# Designing a minibinder for a cyclophilin-like domain

The target is a cyclophilin-like domain-containing protein from Lactobacillaceae.

Target sequence: MKKISIEVQGKLYLAELEESKVSNEIQEQLPLNLKLNRSGSNEYYNSLPKSIKATANGTSHVQPGYIYYFAGSNAFSLNFADLNISPYSVIEIGRIVDSSLIEVLINGPETIDIKITLL

Starting binder sequence: SERRRLRREAKRVLRLLRREIRRARRALNGSNGAGAEEERRRLQLAEAIHGRIRFDLAHLDEDDEEDAERRAEALAEHIRVFREHMPDLAEQLQ

Here is the predicted structure of the unmutated complex.
């Protein structure tokens, strides 16, 4: 696992990214500033600036505090709910370590600006 | 054009999904039990489809032609998922 910080609303939260081919391509794009859109009842997401060439097996069962990649939109996703999104599938790429960020996401606005930095 | 027709259909699907999401949220506010679980599952799927259609539609014109074609294919796939998994709502497309 590679440690990262996620800055939201001026506060820094600890998270981790996996050392997988998909996650490593995402890490090569860091640091990132993203405007994430709240979508469904479970996530904040938006496109990465560069495409990911690697692939991996995905899951339709998303979990709170996990970080996913959705290949269909080249999207980075912060998930805050436990649900099944079948027939859609996402690739796990990491998790939030500071669980207080999950509460921020659950109660958050329609959009958030985040900054993602390798530690 | 084909892309223009797809855009119009996607907008109609978004409208139907938004109505269904509002209806389901209200129904869940007033109930708890076995019917609530099915309503939750239906709400979750409606929100997932809505979010993906809204995202791809918003980005349809921002890519170069090759990426725009891929995004149009993704948008069409989301509409197909809508028709397959919410056939009662899909019947309201005119």
């Amino acid at each position: 696992m590679k440690k990262i910080s996620i800055e939201v609303q001026g506060k820094l939260y600890l998270a981790e990214l996996e050392e997988s081919k998909v996650s490593n391509e995402i890490q090569e794009q860091l640091p990132l500033n993203l405007k994430l859109n709240r979508s469904g009842s479970n996530e904040y997401y938006n496109s990465l600036p560069k495409s990911i060439k690697a692939t991996a097996n995905g899951t339709s069962h998303v979990q709170p505090g996990y970080i996913y990649y959705f290949a269909g939109s080249n999207a980075f996703s912060l998930n805050f709910a436990d649900l099944n999104i079948s027939p859609y599938s996402v690739i796990e790429i990491g998790r939030i370590v500071d669980s207080s960020l999950i509460e921020v996401l659950i109660n958050g606005p329609e959009t958030i600006d985040i900054k993602i930095t390798l530690l | 054009s084909e892309r223009r027709r797809l855009r119009r259909e996607a907008k109609r699907v978004l409208r139907l999904l938004r109505r269904e999401i509002r209806r389901a949220r209200r129904a869940l506010n007033g109930s708890n039990g076995a019917g609530a679980e099915e309503e939750r599952r239906r709400l979750q799927l409606a929100e997932a489809i809505h979010g993906r259609i809204r995202f791809d539609l918003a980005h349809l014109d921002e890519d170069d032609e090759e990426d725009a074609e891929r995004r149009a294919e993704a948008l069409a796939e989301h509409i197909r998922v809508f028709r397959e998994h919410m056939p009662d709502l899909a019947e309201q497309l005119q």

All structures and binding outcomes here are computational predictions, and none has been measured.

## 1. R70E

The R70E variant ranked about level with the starting design, which remained the current lead. This position on the binder's helix 3 made no steady target contact as either arginine or glutamate, which may explain why reversing its charge mattered so little.

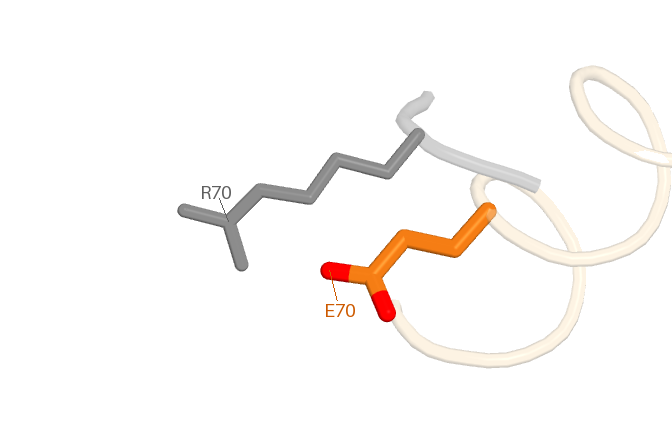
The R70E swap, with no target residue close enough to draw; close-ups show old side chains in gray, new ones in orange and target residues in blue. Dashes in these pictures mark polar contacts in a single prediction; the text follows the consensus of the predictions, so the two can differ.

## 2. Q44N/A48R

Q44N/A48R left the ranking essentially unchanged. On binder helix 2, the shorter Asn44 still rested against target Leu83. Arg48 kept alanine's contact with target Tyr88, reached Ile85 and hydrogen-bonded to Asn42. Binder Arg70 also gained a hydrogen bond to target Ser51. The added contacts brought no net predicted benefit, and neither swap was kept.

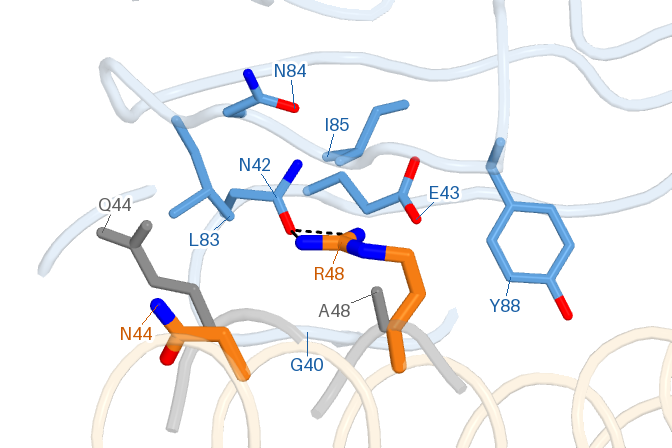
Q44N/A48R among target residues including Asn42, Leu83, Ile85 and Tyr88.

## 3. I49F/F55I

With I49F/F55I, the design ranked far lower and could not be placed reliably on the target. On helix 2, Ile49 had only grazed target Tyr88, while Phe55 had packed against target Tyr45, Asn46 and Ser73. A bulky ring at 49 or a branch close to the backbone at 55 might have spoiled the fit, but their effects could not be separated.

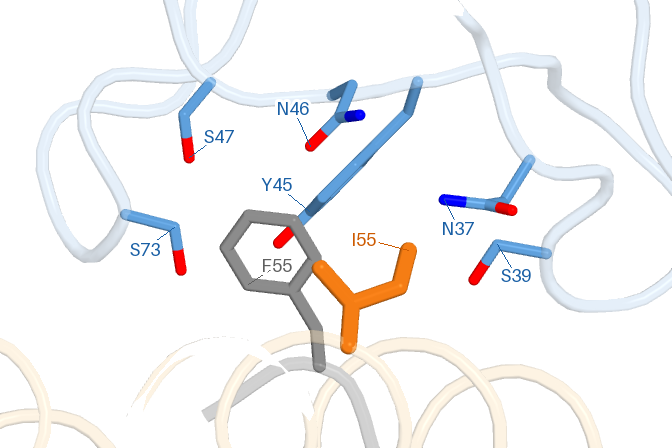
F55I beside target Tyr45, Asn46, Ser47 and Ser73.

## 4. L45E

L45E ranked lower than the current lead, and its binding mode was uncertain. Binder Leu45, on helix 2, had just brushed Ser86 and Pro87 in a target loop. Charged groups are costly to shield from water, so glutamate may have been a poor neighbor for the nonpolar proline ring.

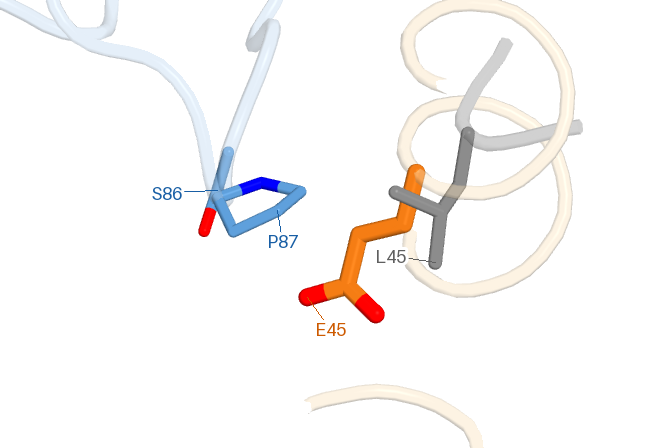
L45E next to target Ser86 and Pro87.

## 5. I49S/R52N

The ranking fell a long way with I49S/R52N, and no dependable complex emerged. Binder Arg52 had formed a salt bridge with target Glu43 and lain against Phe70 and Tyr88. Asparagine lacks both that charge and that reach, while serine removed nonpolar bulk at binder position 49, beside target Tyr88. Either loss could have contributed.

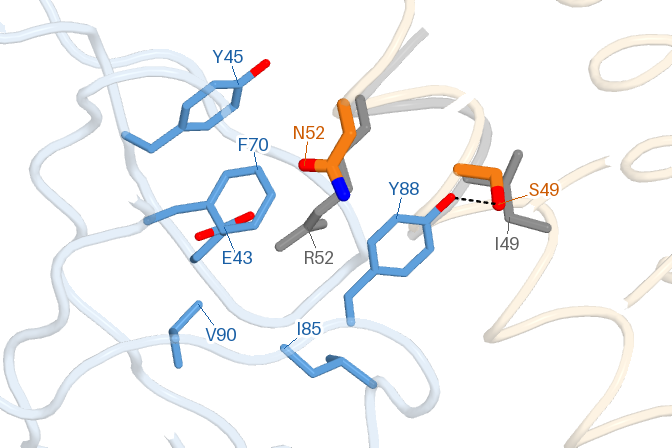
I49S/R52N with target residues including Glu43, Phe70 and Tyr88.

## 6. E47I

E47I ranked about the same as the current lead and was not adopted. Glu47 on helix 2 had packed against target Gly40 and hydrogen-bonded to Ser41. Isoleucine preserved only the packing, suggesting that this hydrogen bond was dispensable, perhaps because water can satisfy such groups equally well.

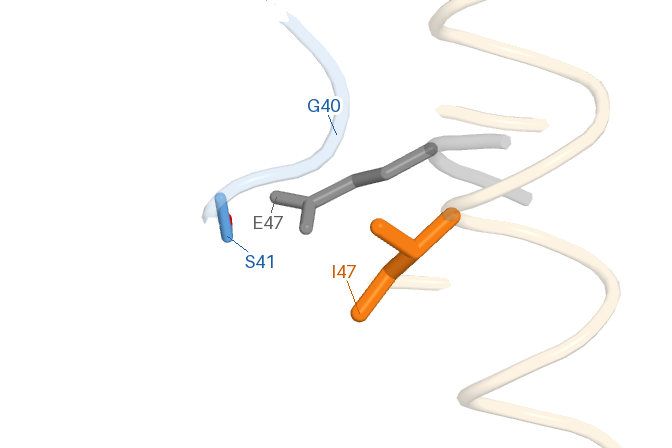
E47I beside target Gly40 and Ser41.

## 7. E47Q/H78Q

Combining E47Q/H78Q gave a lower-ranking variant whose position on the target was unclear. Binder Glu47 had contacted target Gly40 and Ser41. His78, on helix 3, had packed against target Phe70 and Tyr88 and hydrogen-bonded to the latter. Glutamine can form hydrogen bonds at either site, but the pair removed a charge and a ring together, leaving the cause unresolved.

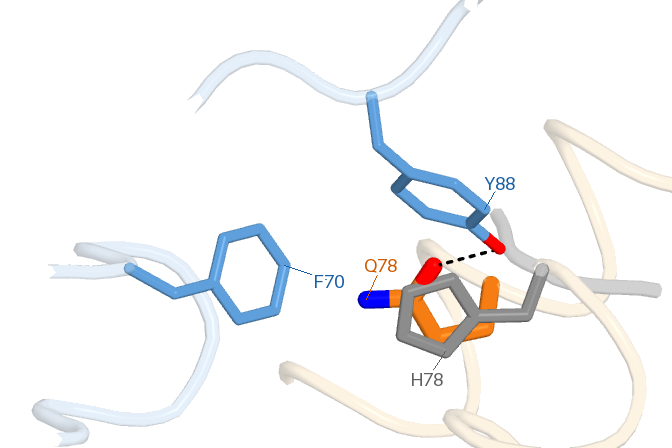
H78Q near target Phe70 and Tyr88.

## 8. R15A/H59Q

R15A/H59Q ranked higher and became the current lead. Position 15 on helix 1 had no steady target contact before or after, and position 59 on helix 2 only skimmed target Asn46 as either residue. The contacts did not explain the gain. Alanine favors helices, but neither swap could be credited individually.

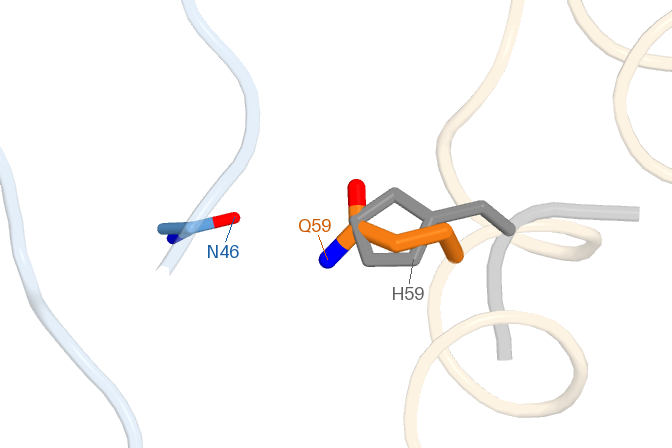
H59Q beside target Asn46.

## 9. R54Y/F55R

R54Y/F55R ranked far below the current lead, with no trustworthy binding arrangement. In that lead, Arg54 on helix 2 formed a salt bridge with target Glu110, which tyrosine could not reproduce. The other swap put a charge where binder Phe55 had packed against target Tyr45, Asn46 and Ser73. Partly burying an arginine there was one plausible penalty.

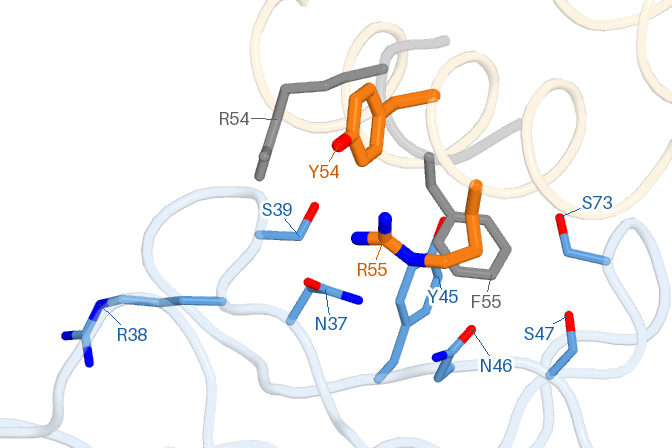
R54Y/F55R with target residues including Asn37, Arg38, Tyr45, Asn46 and Ser73.

## 10. L45F/E47Q

The L45F/E47Q variant also ranked far lower, and its placement was doubtful. Binder Leu45 had lightly touched target Ser86 and Pro87, and binder Glu47 had hydrogen-bonded to target Ser41. Phenylalanine might have crowded the proline loop, although E47Q had now appeared in two lower-ranking pairs and could not be ruled out.

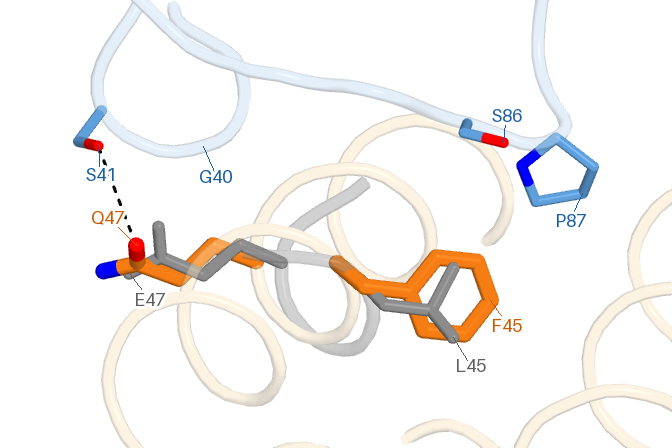
L45F/E47Q near target Gly40, Ser41, Ser86 and Pro87.

## 11. F55L

F55L ranked far higher and was carried forward as the current lead. Leucine retained the packing against target Tyr45, Asn46 and Ser73 and added Ser47. Nearby, binder Arg54 settled against target Asn37, binder Gln59 met target Ser47, and binder Arg71 hydrogen-bonded to the backbone of target Ser73.

Because this swap came alone, the gain belonged to it. A smaller but still nonpolar side chain probably let helices 2 and 3 sit more snugly on the target.

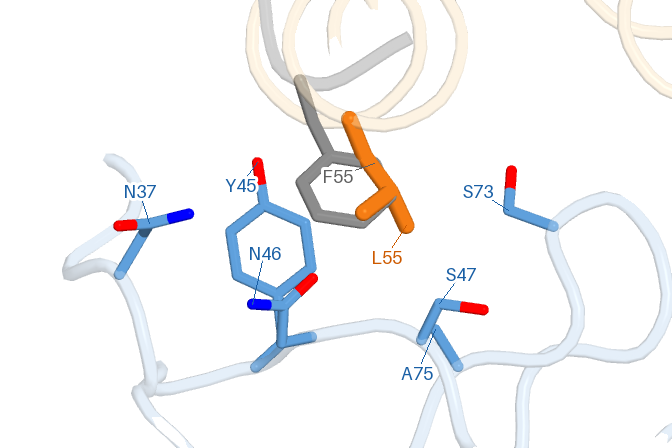
F55L among target residues including Tyr45, Asn46, Ser47 and Ser73.

## 12. D67L/R70E

D67L/R70E moved the design lower in the ranking. On helix 3, position 67 had no steady target contact in either form, and position 70 stayed at the fringe of target Ser51. The interface changed indirectly. Binder Arg71 lost a hydrogen bond to target Ser47 and gained packing on Ser73, while binder Gln59 traded packing on Ser47 for a hydrogen bond to it.

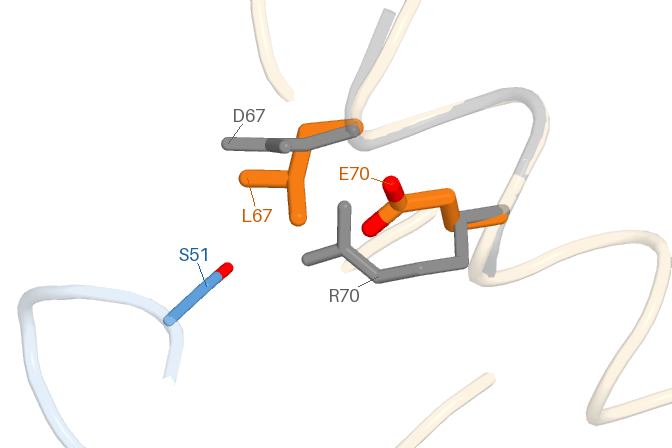
D67L/R70E with target Ser51.

## 13. D67L

On its own, D67L ranked far lower than the current lead. Position 67 again made no steady target contact, yet binder Gln59 and Arg71 both lost their contacts with target Ser47. Asp67 lay about one helical turn from Arg71 and may have helped orient it or steadied the start of helix 3. The milder drop in the preceding variant suggested that Glu70 had partly compensated for the missing acid.

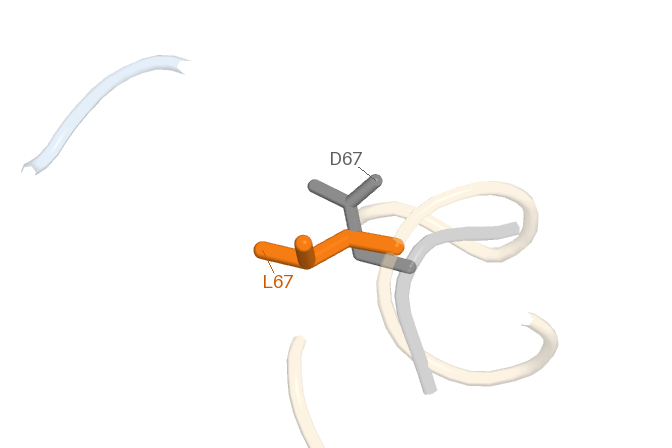
D67L, with no target residue near enough to be drawn.

## 14. H78M/H85D

A far lower ranking followed H78M/H85D, and the predicted complex was unreliable. Methionine could not replace the hydrogen bond from binder His78 to target Tyr88. Farther along helix 3, aspartate put a short, charged side chain where His85 had rested on target Pro87. Either change could have unsettled the binder's hold on this loop.

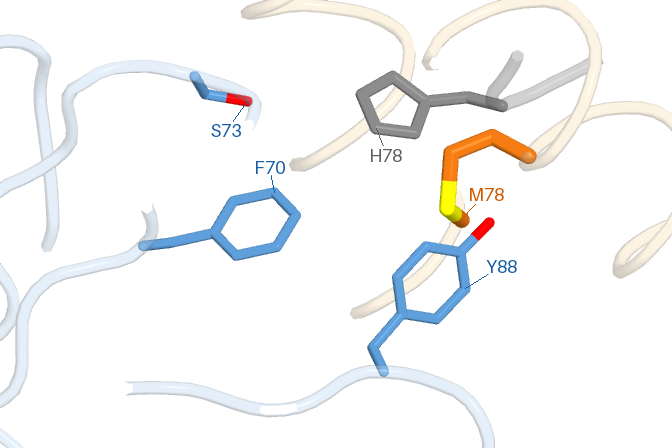
H78M near target Phe70, Ser73 and Tyr88.

## 15. R52F/R71T

R52F/R71T ranked much lower, with no clear way of sitting on the target. Binder Arg52 had packed against target Phe70 and Tyr88, and a rigid ring may have fitted that space poorly. Threonine was probably too short to make the hydrogen bonds from binder Arg71 to target Ser47 and the Ser73 backbone. The share of each swap remained unknown.

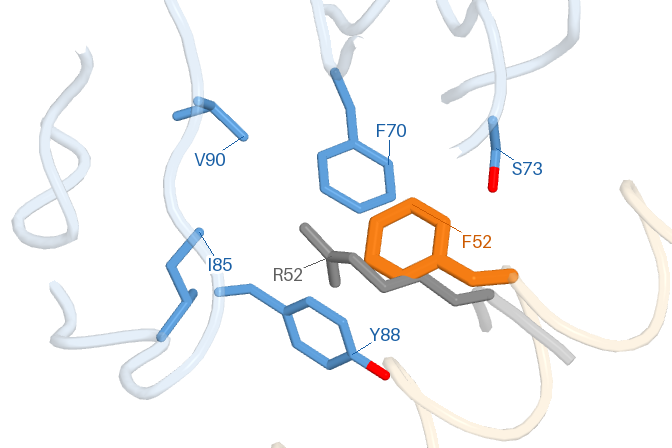
R52F among target residues including Phe70, Ile85 and Tyr88.

## 16. N32G/H78Q

N32G/H78Q ranked higher, making it the current lead. Position 32, in a binder loop, had no steady target contact before or after, though glycine might have eased the turn. Gln78 kept the hydrogen bond to target Tyr88 without histidine's packing on Phe70 and Tyr88, and binder Leu55 lost its contact with target Ser73.

These contacts did not account for the improvement, and neither swap was isolated. H78Q had ranked lower alongside E47Q in an earlier lead, so its effect could not be read from either pair alone.

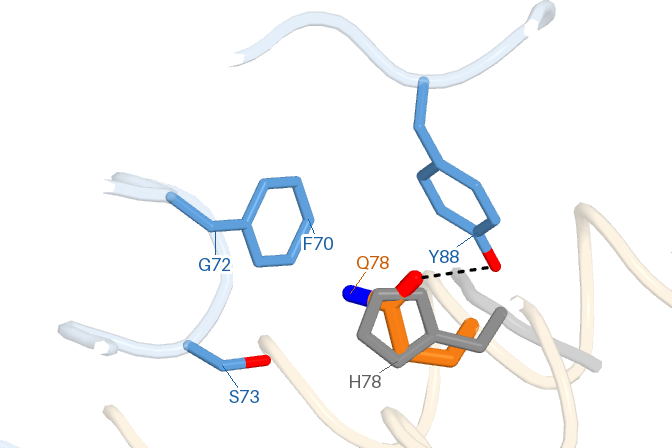
H78Q with target Phe70, Gly72, Ser73 and Tyr88.

## 17. R54L/R70K

The ranking held roughly steady with R54L/R70K, and the current lead was retained. Binder position 54 exchanged packing on target Asn37 for a glancing contact with Tyr45, while position 70 lost its faint contact with target Ser51. Neither arginine appeared essential in this setting.

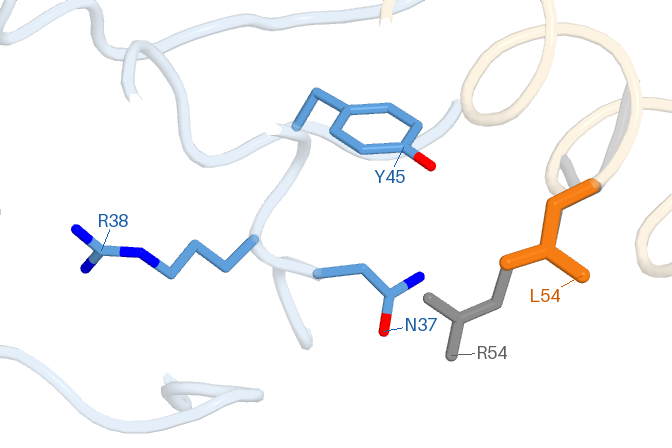
R54L beside target Asn37, Arg38 and Tyr45.

## 18. R71H

R71H ranked lower. Binder Arg71 had hydrogen-bonded to target Ser47 and the backbone of Ser73, whereas histidine made no steady target contact, probably for lack of reach. Binder Arg54 also left target Asn37. Binder Leu55 regained packing on target Ser73 and binder Gln59 hydrogen-bonded to target Ser47, but these gains apparently did not make up the loss.

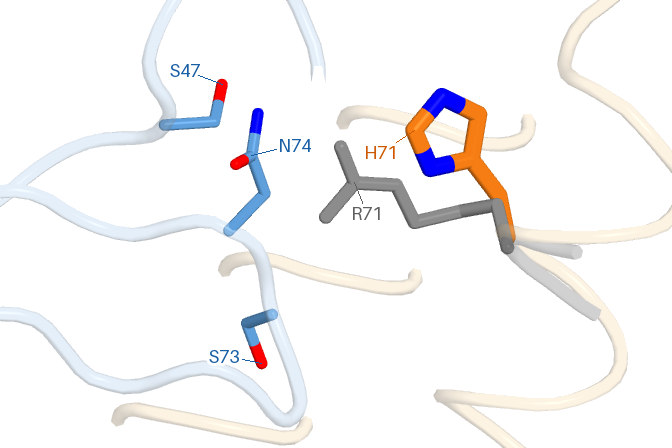
R71H near target Ser47, Ser73 and Asn74.

## 19. L55F/R70K

L55F/R70K ranked far lower than the current lead. Binder Phe55 still packed on target Tyr45 and Asn46 but missed Ser47, and Lys70 made no steady target contact. Binder Arg52 regained its salt bridge to target Glu43. However, the backbone of binder Gly51 lost a hydrogen bond to target Tyr45, and binder Arg54 and Gln59 separated from target Asn37 and Ser47, respectively.

The restored ring was the likelier cause, since R70K had been tolerated alongside R54L and the reverse swap at 55 had helped greatly on its own.

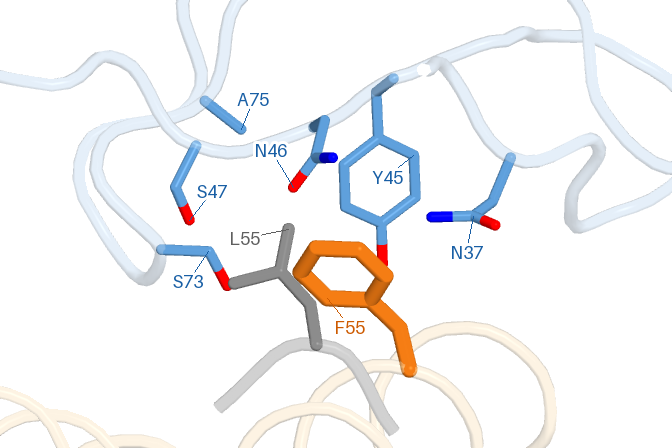
L55F among target residues including Asn37, Tyr45, Asn46 and Ser47.

## What this target wants from a binder

The best design came from variant 16 and carried R15A/N32G/F55L/H59Q/H78Q. It ranked far higher than the starting design, and its interface was predicted with confidence.

Final binder sequence: SERRRLRREAKRVLALLRREIRRARRALNGSGGAGAEEERRRLQLAEAIHGRIRLDLAQLDEDDEEDAERRAEALAEQIRVFREHMPDLAEQLQ

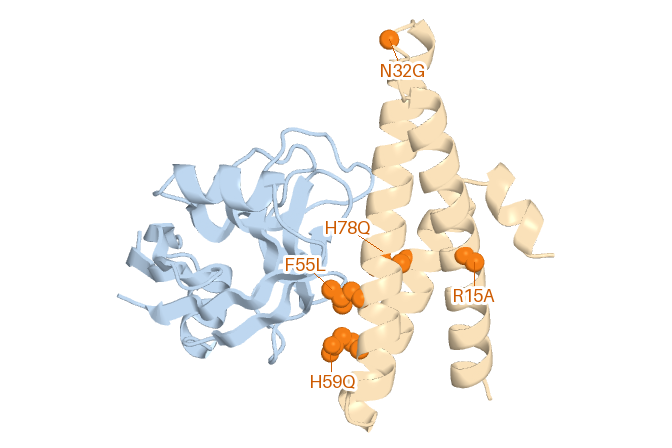
The final complex, with the target in pale blue, the binder in pale orange and side chains that differ from the start as orange spheres.

The predictions favored a close fit against the target strand carrying Tyr45, Asn46 and Ser47. The clearest preference was at binder position 55, for nonpolar leucine over the larger phenylalanine. Around it, the backbone of binder Gly51 hydrogen-bonded to target Tyr45, Gln59 packed on target Ser47, and Asp56 hydrogen-bonded to target Ser73. Binder position 71 appeared to need a long hydrogen-bond donor such as arginine, and Asp67 was worth keeping despite making no steady target contact.

The other main patch centered on target Tyr88. Binder Ala48, Ile49, Arg52 and Val81 packed against it, with Arg52 also meeting target Phe70 and His85 resting on target Pro87. Histidine or glutamine at binder position 78 could supply a hydrogen bond to Tyr88. Binder positions 44, 47, 48, 54 and 70 accepted some changes without improving the ranking.

The predictions argued most directly against glutamate at binder position 45, phenylalanine at 55, leucine at 67 and histidine at 71. Isoleucine or arginine at 55 and replacements at 49, 52 or 85 also warranted caution, though they were tested only in pairs. Overall, the models favored well-fitted side chains and preserved polar contacts around target Ser47 and Ser73 over added bulk.